# Side-chain swaps in a minibinder against a DUF6879 protein

The target is a DUF6879 domain-containing protein from Actinomycetes. Its binding site spans helices, strands and loops, and mixes charged side chains with aromatic rings and prolines.

Target sequence: MLLAGDDWRRAFDAMEYEAWRLETLPVYRVPQEEDAIRRFLAGEPVTRQATQPWFDRVQAYVASGRSVGRVHIVTQPLSDYLRFEFDHYRHNVEAGEAVRVLDVTNRPNPLDGVQDFWMFDRSRIVLMHYEADGTQVSREVYGGDPEPFREYQRIALAESVPFEEYVKGLDA

Starting minibinder, 84 residues: SKKEEDEKKMKKIEDLLTDLEFASDRGIGLTDEYMERLAKAAASGAGSSEDAKEAEALIAGMAKQAGMEVEEFRRLLKKVFERR

Backbone model:
Amino acid sequence: MLLAGDDWRRAFDAMEYEAWRLETLPVYRVPQEEDAIRRFLAGEPVTRQATQPWFDRVQAYVASGRSVGRVHIVTQPLSDYLRFEFDHYRHNVEAGEAVRVLDVTNRPNPLDGVQDFWMFDRSRIVLMHYEADGTQVSREVYGGDPEPFREYQRIALAESVPFEEYVKGLDA
Amino acid sequence: SKKEEDEKKMKKIEDLLTDLEFASDRGIGLTDEYMERLAKAAASGAGSSEDAKEAEALIAGMAKQAGMEVEEFRRLLKKVFERR
Repeated sequence: MLLAGDDWRRAFDAMEYEAWRLETLPVYRVPQEEDAIRRFLAGEPVTRQATQPWFDRVQAYVASGRSVGRVHIVTQPLSDYLRFEFDHYRHNVEAGEAVRVLDVTNRPNPLDGVQDFWMFDRSRIVLMHYEADGTQVSREVYGGDPEPFREYQRIALAESVPFEEYVKGLDA
Repeated sequence: SKKEEDEKKMKKIEDLLTDLEFASDRGIGLTDEYMERLAKAAASGAGSSEDAKEAEALIAGMAKQAGMEVEEFRRLLKKVFERR
């Protein structure tokens, strides 16, 4: 029911072809990012050393014929957290992760009310629970019908743009 | 018991370390080098170097996420690393 530690890692390793994430929050509070965010706001770019663990895993998944993707729903102006995260999303994209952005600043959010989740092989849903400040509470295996989540993925993919395209538009 | 309570909390710390090493949620992970610094900080307390300050900040953040007092988290983290 709840996943943490090795059980969480095994949920990824058990995928046959796809791990896909919806991200909906403007801020996440995670311990391993505290120093990196501080350095980023002081003008230091995020290093590959900091992103190497996830980079290596994504490369391995892609090399074995599997895919990893995410859509991040955002509203401008971007929070300091999102500016930090977008600084290192380039590493994720280089590793082969399909990172896309759904900007809802000037339009209704087509996924309003949908929470963060991971979906494996379009069938195994893990709900990501957060406190209002972005602190992770738990990961919960969803035992219901996956079809609504497949529809959320379809909408997110149809309405989003690739990360690199999005960030080029920010300069305009 | 105190021993049983400590074991339950140590399991929570182990799971948190594994999650941070896996890094799937955010893309920034706890590398082997940072794990070594973290182990040293838990064993001997904070130094004044930039690496030591980074490890102390991580300990504080992890303690908050685990819902533990920093001193209790540090004590149990030391035991977790001694098992490894």

The binder meets this site with helix 1, the following loop and helix 3. All structures and binding outcomes here are computed, not measured. Each step is compared with the parent sequence, the best design up to that point.

## Step 1: Y34Q

Y34Q is computed to be favorable. The tyrosine in binder helix 2 has no steady partner, whereas the glutamine hydrogen-bonds to the backbone of target Q32, perhaps because its flexible amide reaches where a rigid ring cannot. Other contacts also appear, including binder L30 against target Q32, so the benefit may be partly indirect. The swap is kept.

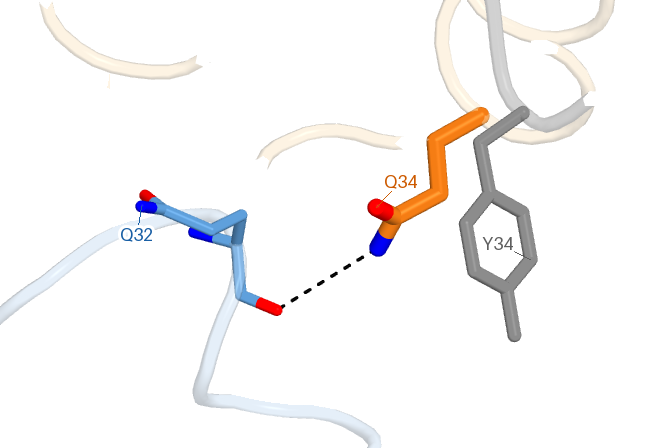
Y34Q beside target Q32, with the old side chain gray, the new one orange and the target blue. The close-ups each come from a single predicted structure, whose polar contacts are dashed; the text follows the consensus of the predictions, so the two can differ.

## Step 2: D15L+D19E+D25K

D15L+D19E+D25K scores far below the parent sequence and is discarded. Beforehand, binder D15 rests on target A4 and G5, while binder D19 and D25 form salt bridges with target R139, the latter also with target R21. The variant cannot be placed reliably. A lysine among arginines suggests repulsion, but no swap is tested alone.

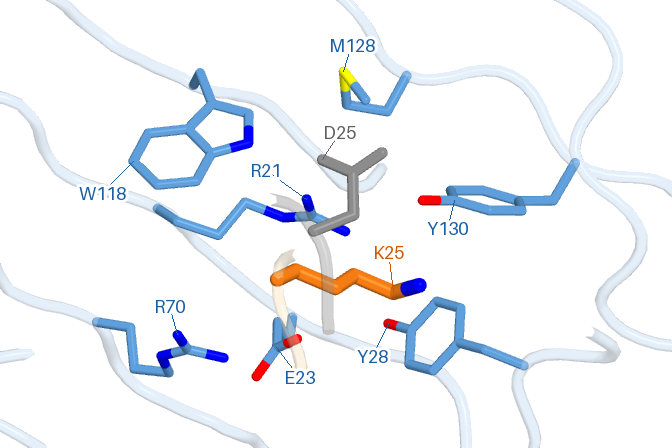
D25K with target R21, R70, W118 and their neighbors.

## Step 3: R26K

With R26K, predicted binding is essentially unchanged. At this binder loop position, lysine preserves the salt bridges to target E23 and E85 but loses hydrogen bonds to target Y81 and H88. Positive charge appears to matter more than those bonds. The parent sequence keeps arginine.

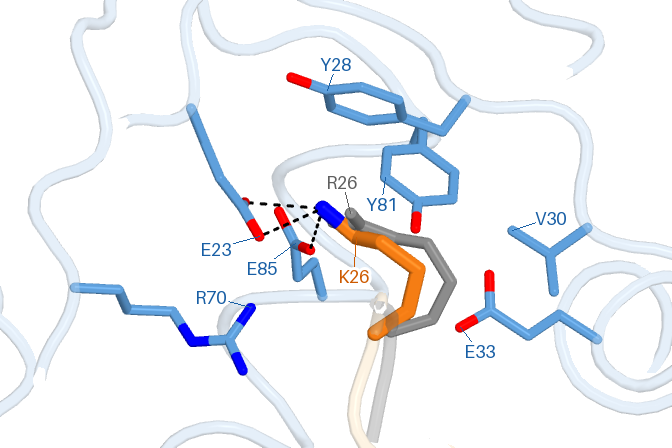
R26K with target E23, Y81 and E85.

## Step 4: F22A+R26K+G27F

F22A+R26K+G27F is predicted to be deleterious and is dropped. Alanine gives up the ring's packing against target W8, R9 and F12. Binder F27 gains contacts that glycine lacks, including target H88 and Y89, but binder S24 loses its packing on target F12 and W54. Since R26K alone is tolerated, the missing ring or a crowded loop is the likelier cause.

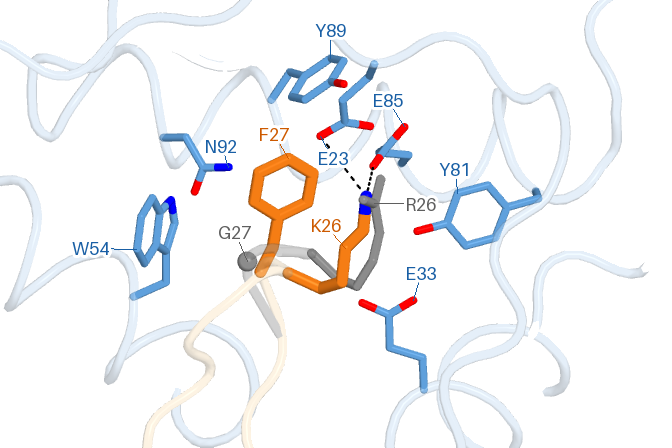
R26K and G27F with target E23, W54, E85 and Y89.

## Step 5: G29A

G29A is predicted to stabilize the complex and joins the parent sequence. This binder loop residue keeps its backbone hydrogen bond with target A50 and now also touches target P53. The added methyl group probably fills a small gap, and may make the loop less flexible.

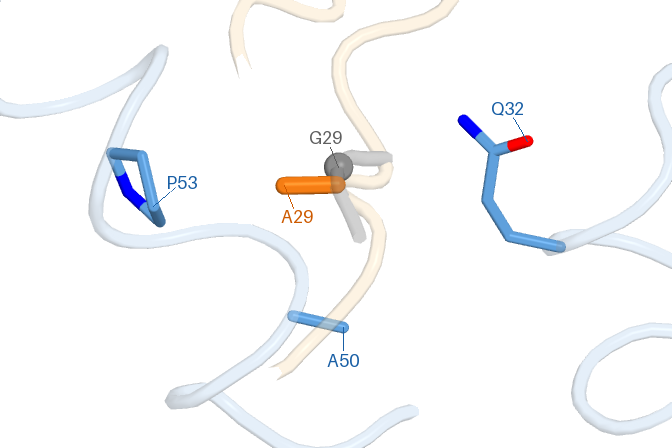
G29A with target Q32, A50 and P53.

## Step 6: L20A

L20A is predicted to be neutral and is not adopted. The leucine in binder helix 1 lies against target P31 and Q32, with a backbone hydrogen bond to the latter; alanine only grazes Q32. Either these contacts contribute little, or binder Q34 compensates by renewing its intermittent hydrogen bond to the same residue.

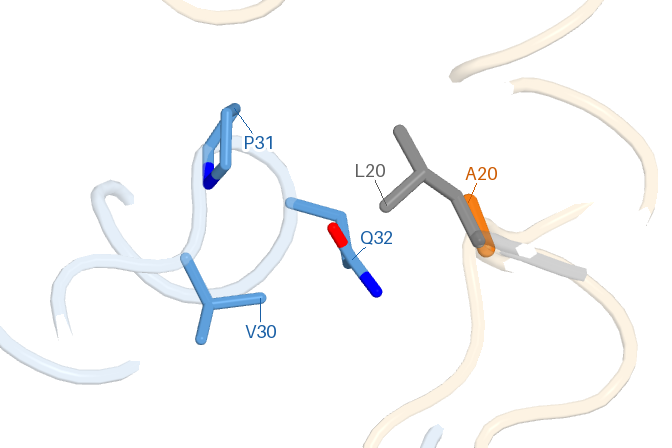
L20A with target V30, P31 and Q32.

## Step 7: E14D+E21Q+A57R

Predicted binding is improved by E14D+E21Q+A57R, and all three swaps carry forward. In binder helix 3, arginine reaches farther than alanine and forms a salt bridge with target D35, despite the nearby positive charge of target R38. Binder position 14 has no steady contact either way, and binder Q21 just brushes target P53. The salt bridge is a plausible explanation, though its effect is not isolated.

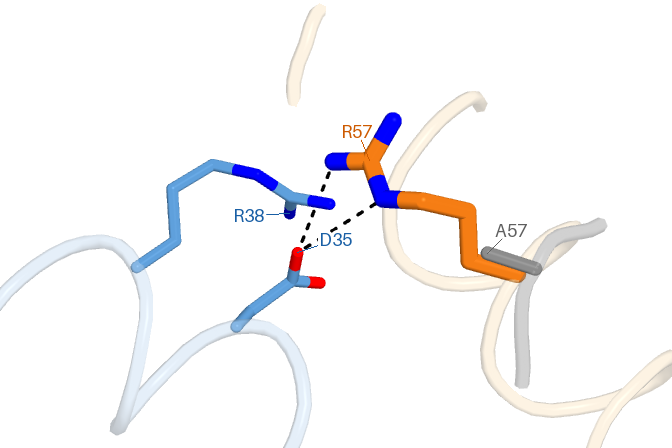
A57R with target D35 and R38.

## Step 8: F22K+R26K+I28V

F22K+R26K+I28V scores below the parent sequence, which stands. Binder K22 forfeits aromatic packing and brings a positive charge near target R9. In the binder loop, the shorter V28 no longer reaches target V46 or H88. Binder K26 retains its salt bridges, so the other swaps probably account for the decline.

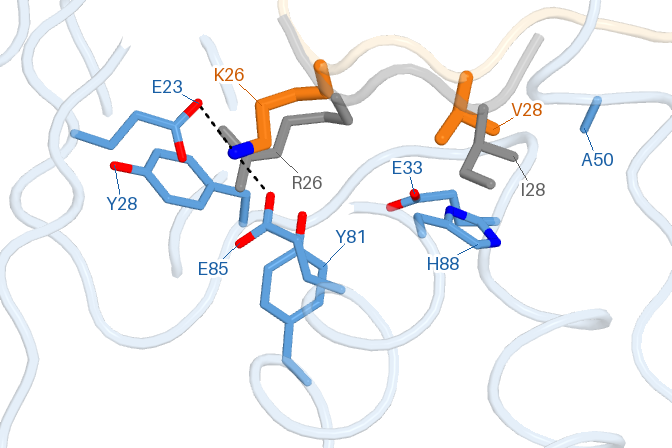
R26K and I28V with target E23, E33, E85 and H88.

## Step 9: D19I+L20F+G61L

D19I+L20F+G61L is computed to be highly unfavorable and is set aside. Isoleucine touches target A4, G5 and W8, but cannot reproduce the aspartate's hydrogen bond to target G5 or salt bridge with target R139. Binder D25 loses its bridge to that arginine too. Binder F20 makes little contact, while binder L61 settles against target P31. Depriving the arginine of both acidic partners may be the main cost.

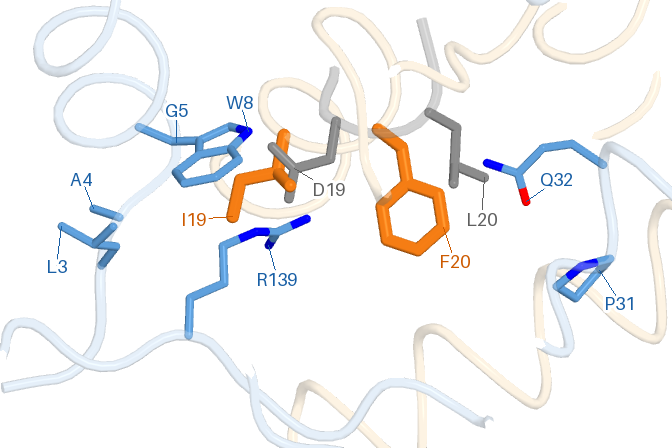
D19I and L20F with target G5, W8, Q32 and R139.

## Step 10: D19Y+L20P+E33L

With D19Y+L20P+E33L, predicted binding is sharply reduced, and the parent sequence is retained. The aspartate's polar contacts disappear again, and the binder shifts, placing its Y19 against target R9 and its P20 against target P53. Proline lacks a backbone amide hydrogen and may distort helix 1. Binder position 33 has little or no contact in either form.

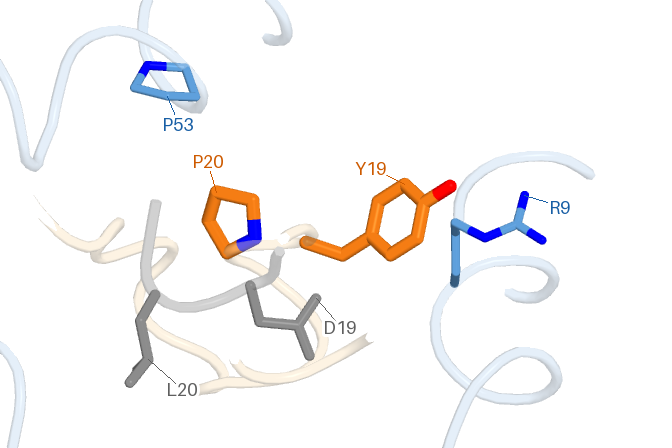
D19Y and L20P with target R9 and P53, the old binder superimposed on the new pose.

## Step 11: A23I+A29L+L30Y

A23I+A29L+L30Y is predicted to destabilize the complex greatly and is rejected. Binder L29 extends to target W54, which binder position 23 stops grazing, and binder Y30 meets target Q32 as leucine does. Binder S24 loses its hydrogen bond to target W8, suggesting that the added bulk unseats the loop.

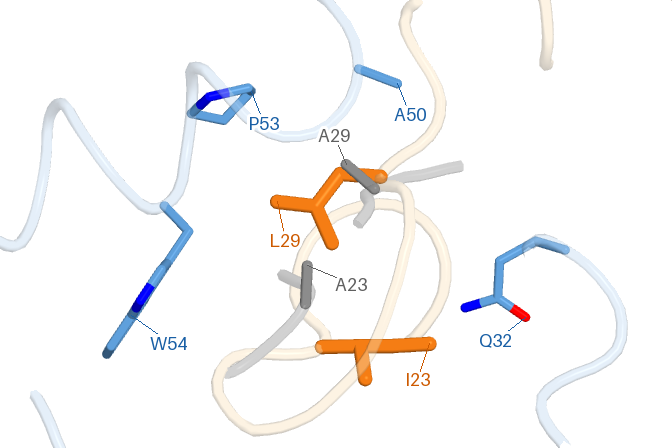
A29L and A23I with target A50, P53 and W54.

## Step 12: Q34N

Q34N scores about level with the parent sequence, so glutamine stays. In these models both amides only skim target Q32, which may be why shortening the side chain matters little. The hydrogen bond seen in step 1 appears dispensable.

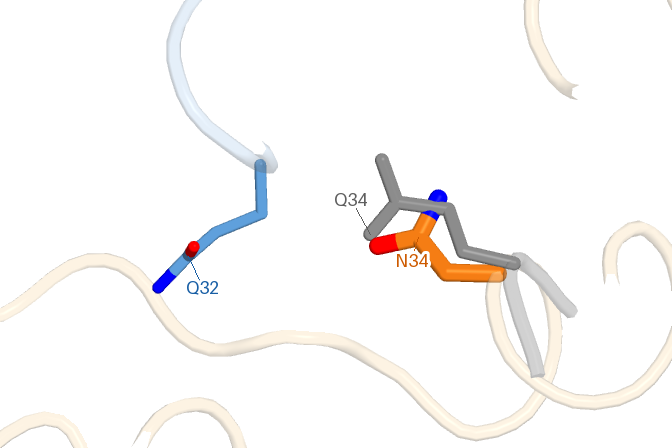
Q34N beside target Q32.

## Step 13: A29L

A29L alone is predicted to be strongly deleterious and is not kept. Leucine maintains the contacts with target A50 and P53, yet hydrogen bonds vanish elsewhere, including those from binder S24 to target R70 and binder D25 to target W118. The larger side chain seems to push the loop out of position, which could also explain much of step 11.

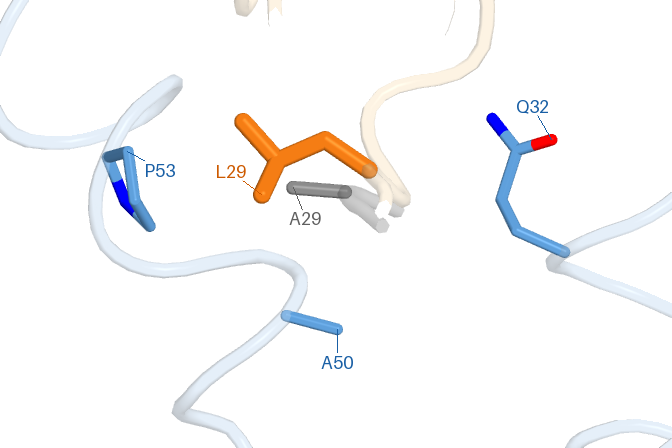
A29L with target Q32, A50 and P53.

## Step 14: M62F

M62F is computed to be unfavorable, and methionine remains in binder helix 3. Both side chains lean on target P31. Binder L20 loses its contacts while binder I28 gains some, but a similar loss is tolerated in step 6, so the contacts do not clearly explain this result.

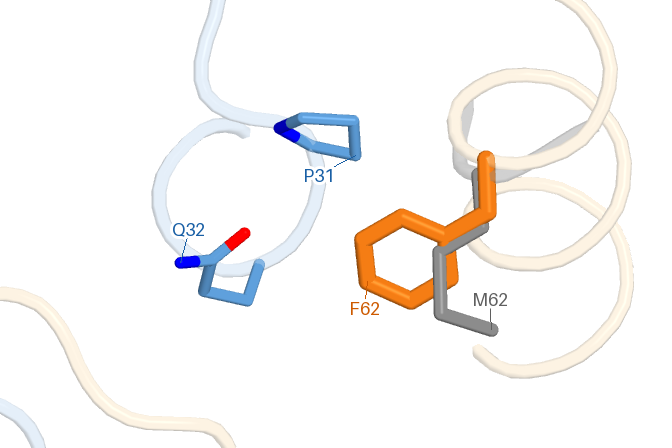
M62F with target P31 and Q32.

## Step 15: L58H

L58H scores far below the parent sequence and is discarded. The leucine in binder helix 3 covers target P31 and Q32, whereas histidine touches only the glutamine. A polar imidazole is probably a poor substitute for leucine beside the nonpolar proline ring.

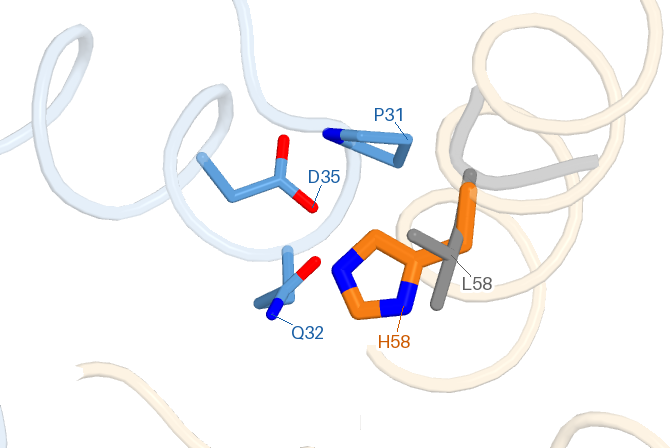
L58H with target P31, Q32 and D35.

## Step 16: F22W

F22W leaves predicted binding about unchanged, and phenylalanine is retained. Tryptophan stays against target R9 and R57 and adds a backbone hydrogen bond to the latter, but loses contact with target W8 and F12. The gains and losses may roughly cancel.

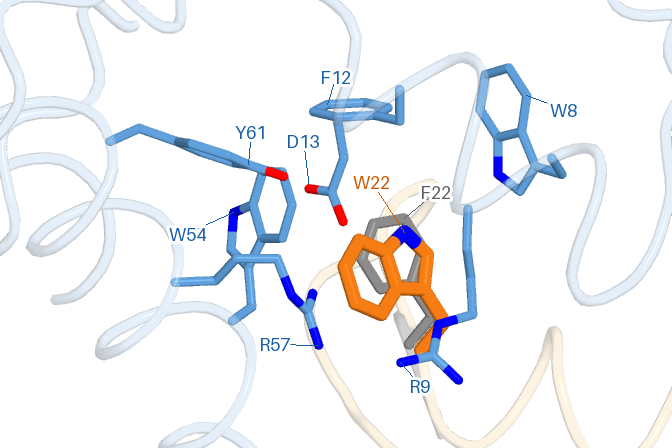
F22W with target W8, R9, F12 and R57.

## The combined design: E14D+E21Q+G29A+Y34Q+A57R

The best design is the one from step 7. It scores far above the starting sequence, and its interface is predicted with confidence.

Final sequence: SKKEEDEKKMKKIDDLLTDLQFASDRGIALTDEQMERLAKAAASGAGSSEDAKEAERLIAGMAKQAGMEVEEFRRLLKKVFERR

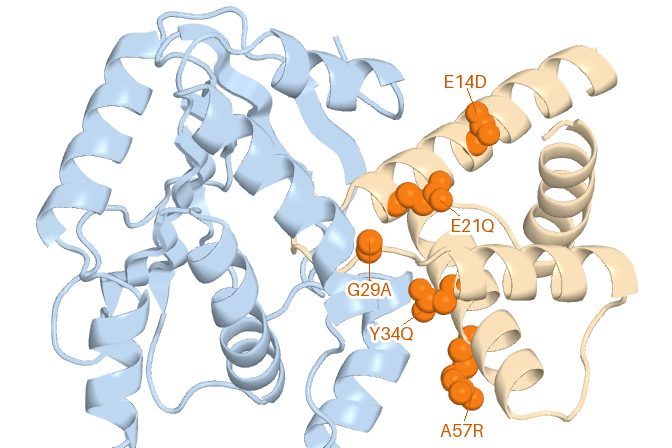
The whole final complex, with the target pale blue, the binder pale orange and side chains that differ from the start as orange spheres.

## What the target wants from a binder

The predictions favor a binder loop that matches the target's charges. Binder D25, together with D19 on helix 1, faces target R139 and also pairs with target R21. Every variant replacing either aspartate scores far lower, although always alongside other swaps. Binder position 26 can use arginine or lysine to engage target E23 and E85.

Around these charges, the models favor closely fitted nonpolar groups on the binder: an aromatic ring at 22, alanine at 29 against target P53, leucine at 58 and methionine at 62 over target P31, and probably isoleucine at 28. At the edge of the interface, an amide suits binder position 34, and arginine at 57 may help by reaching target D35.

The predictions argue against leucine at binder position 29, histidine at 58 and phenylalanine at 62. More tentatively, they also disfavor bulk at 27, lysine at 22 or 25, and proline at 20 in helix 1.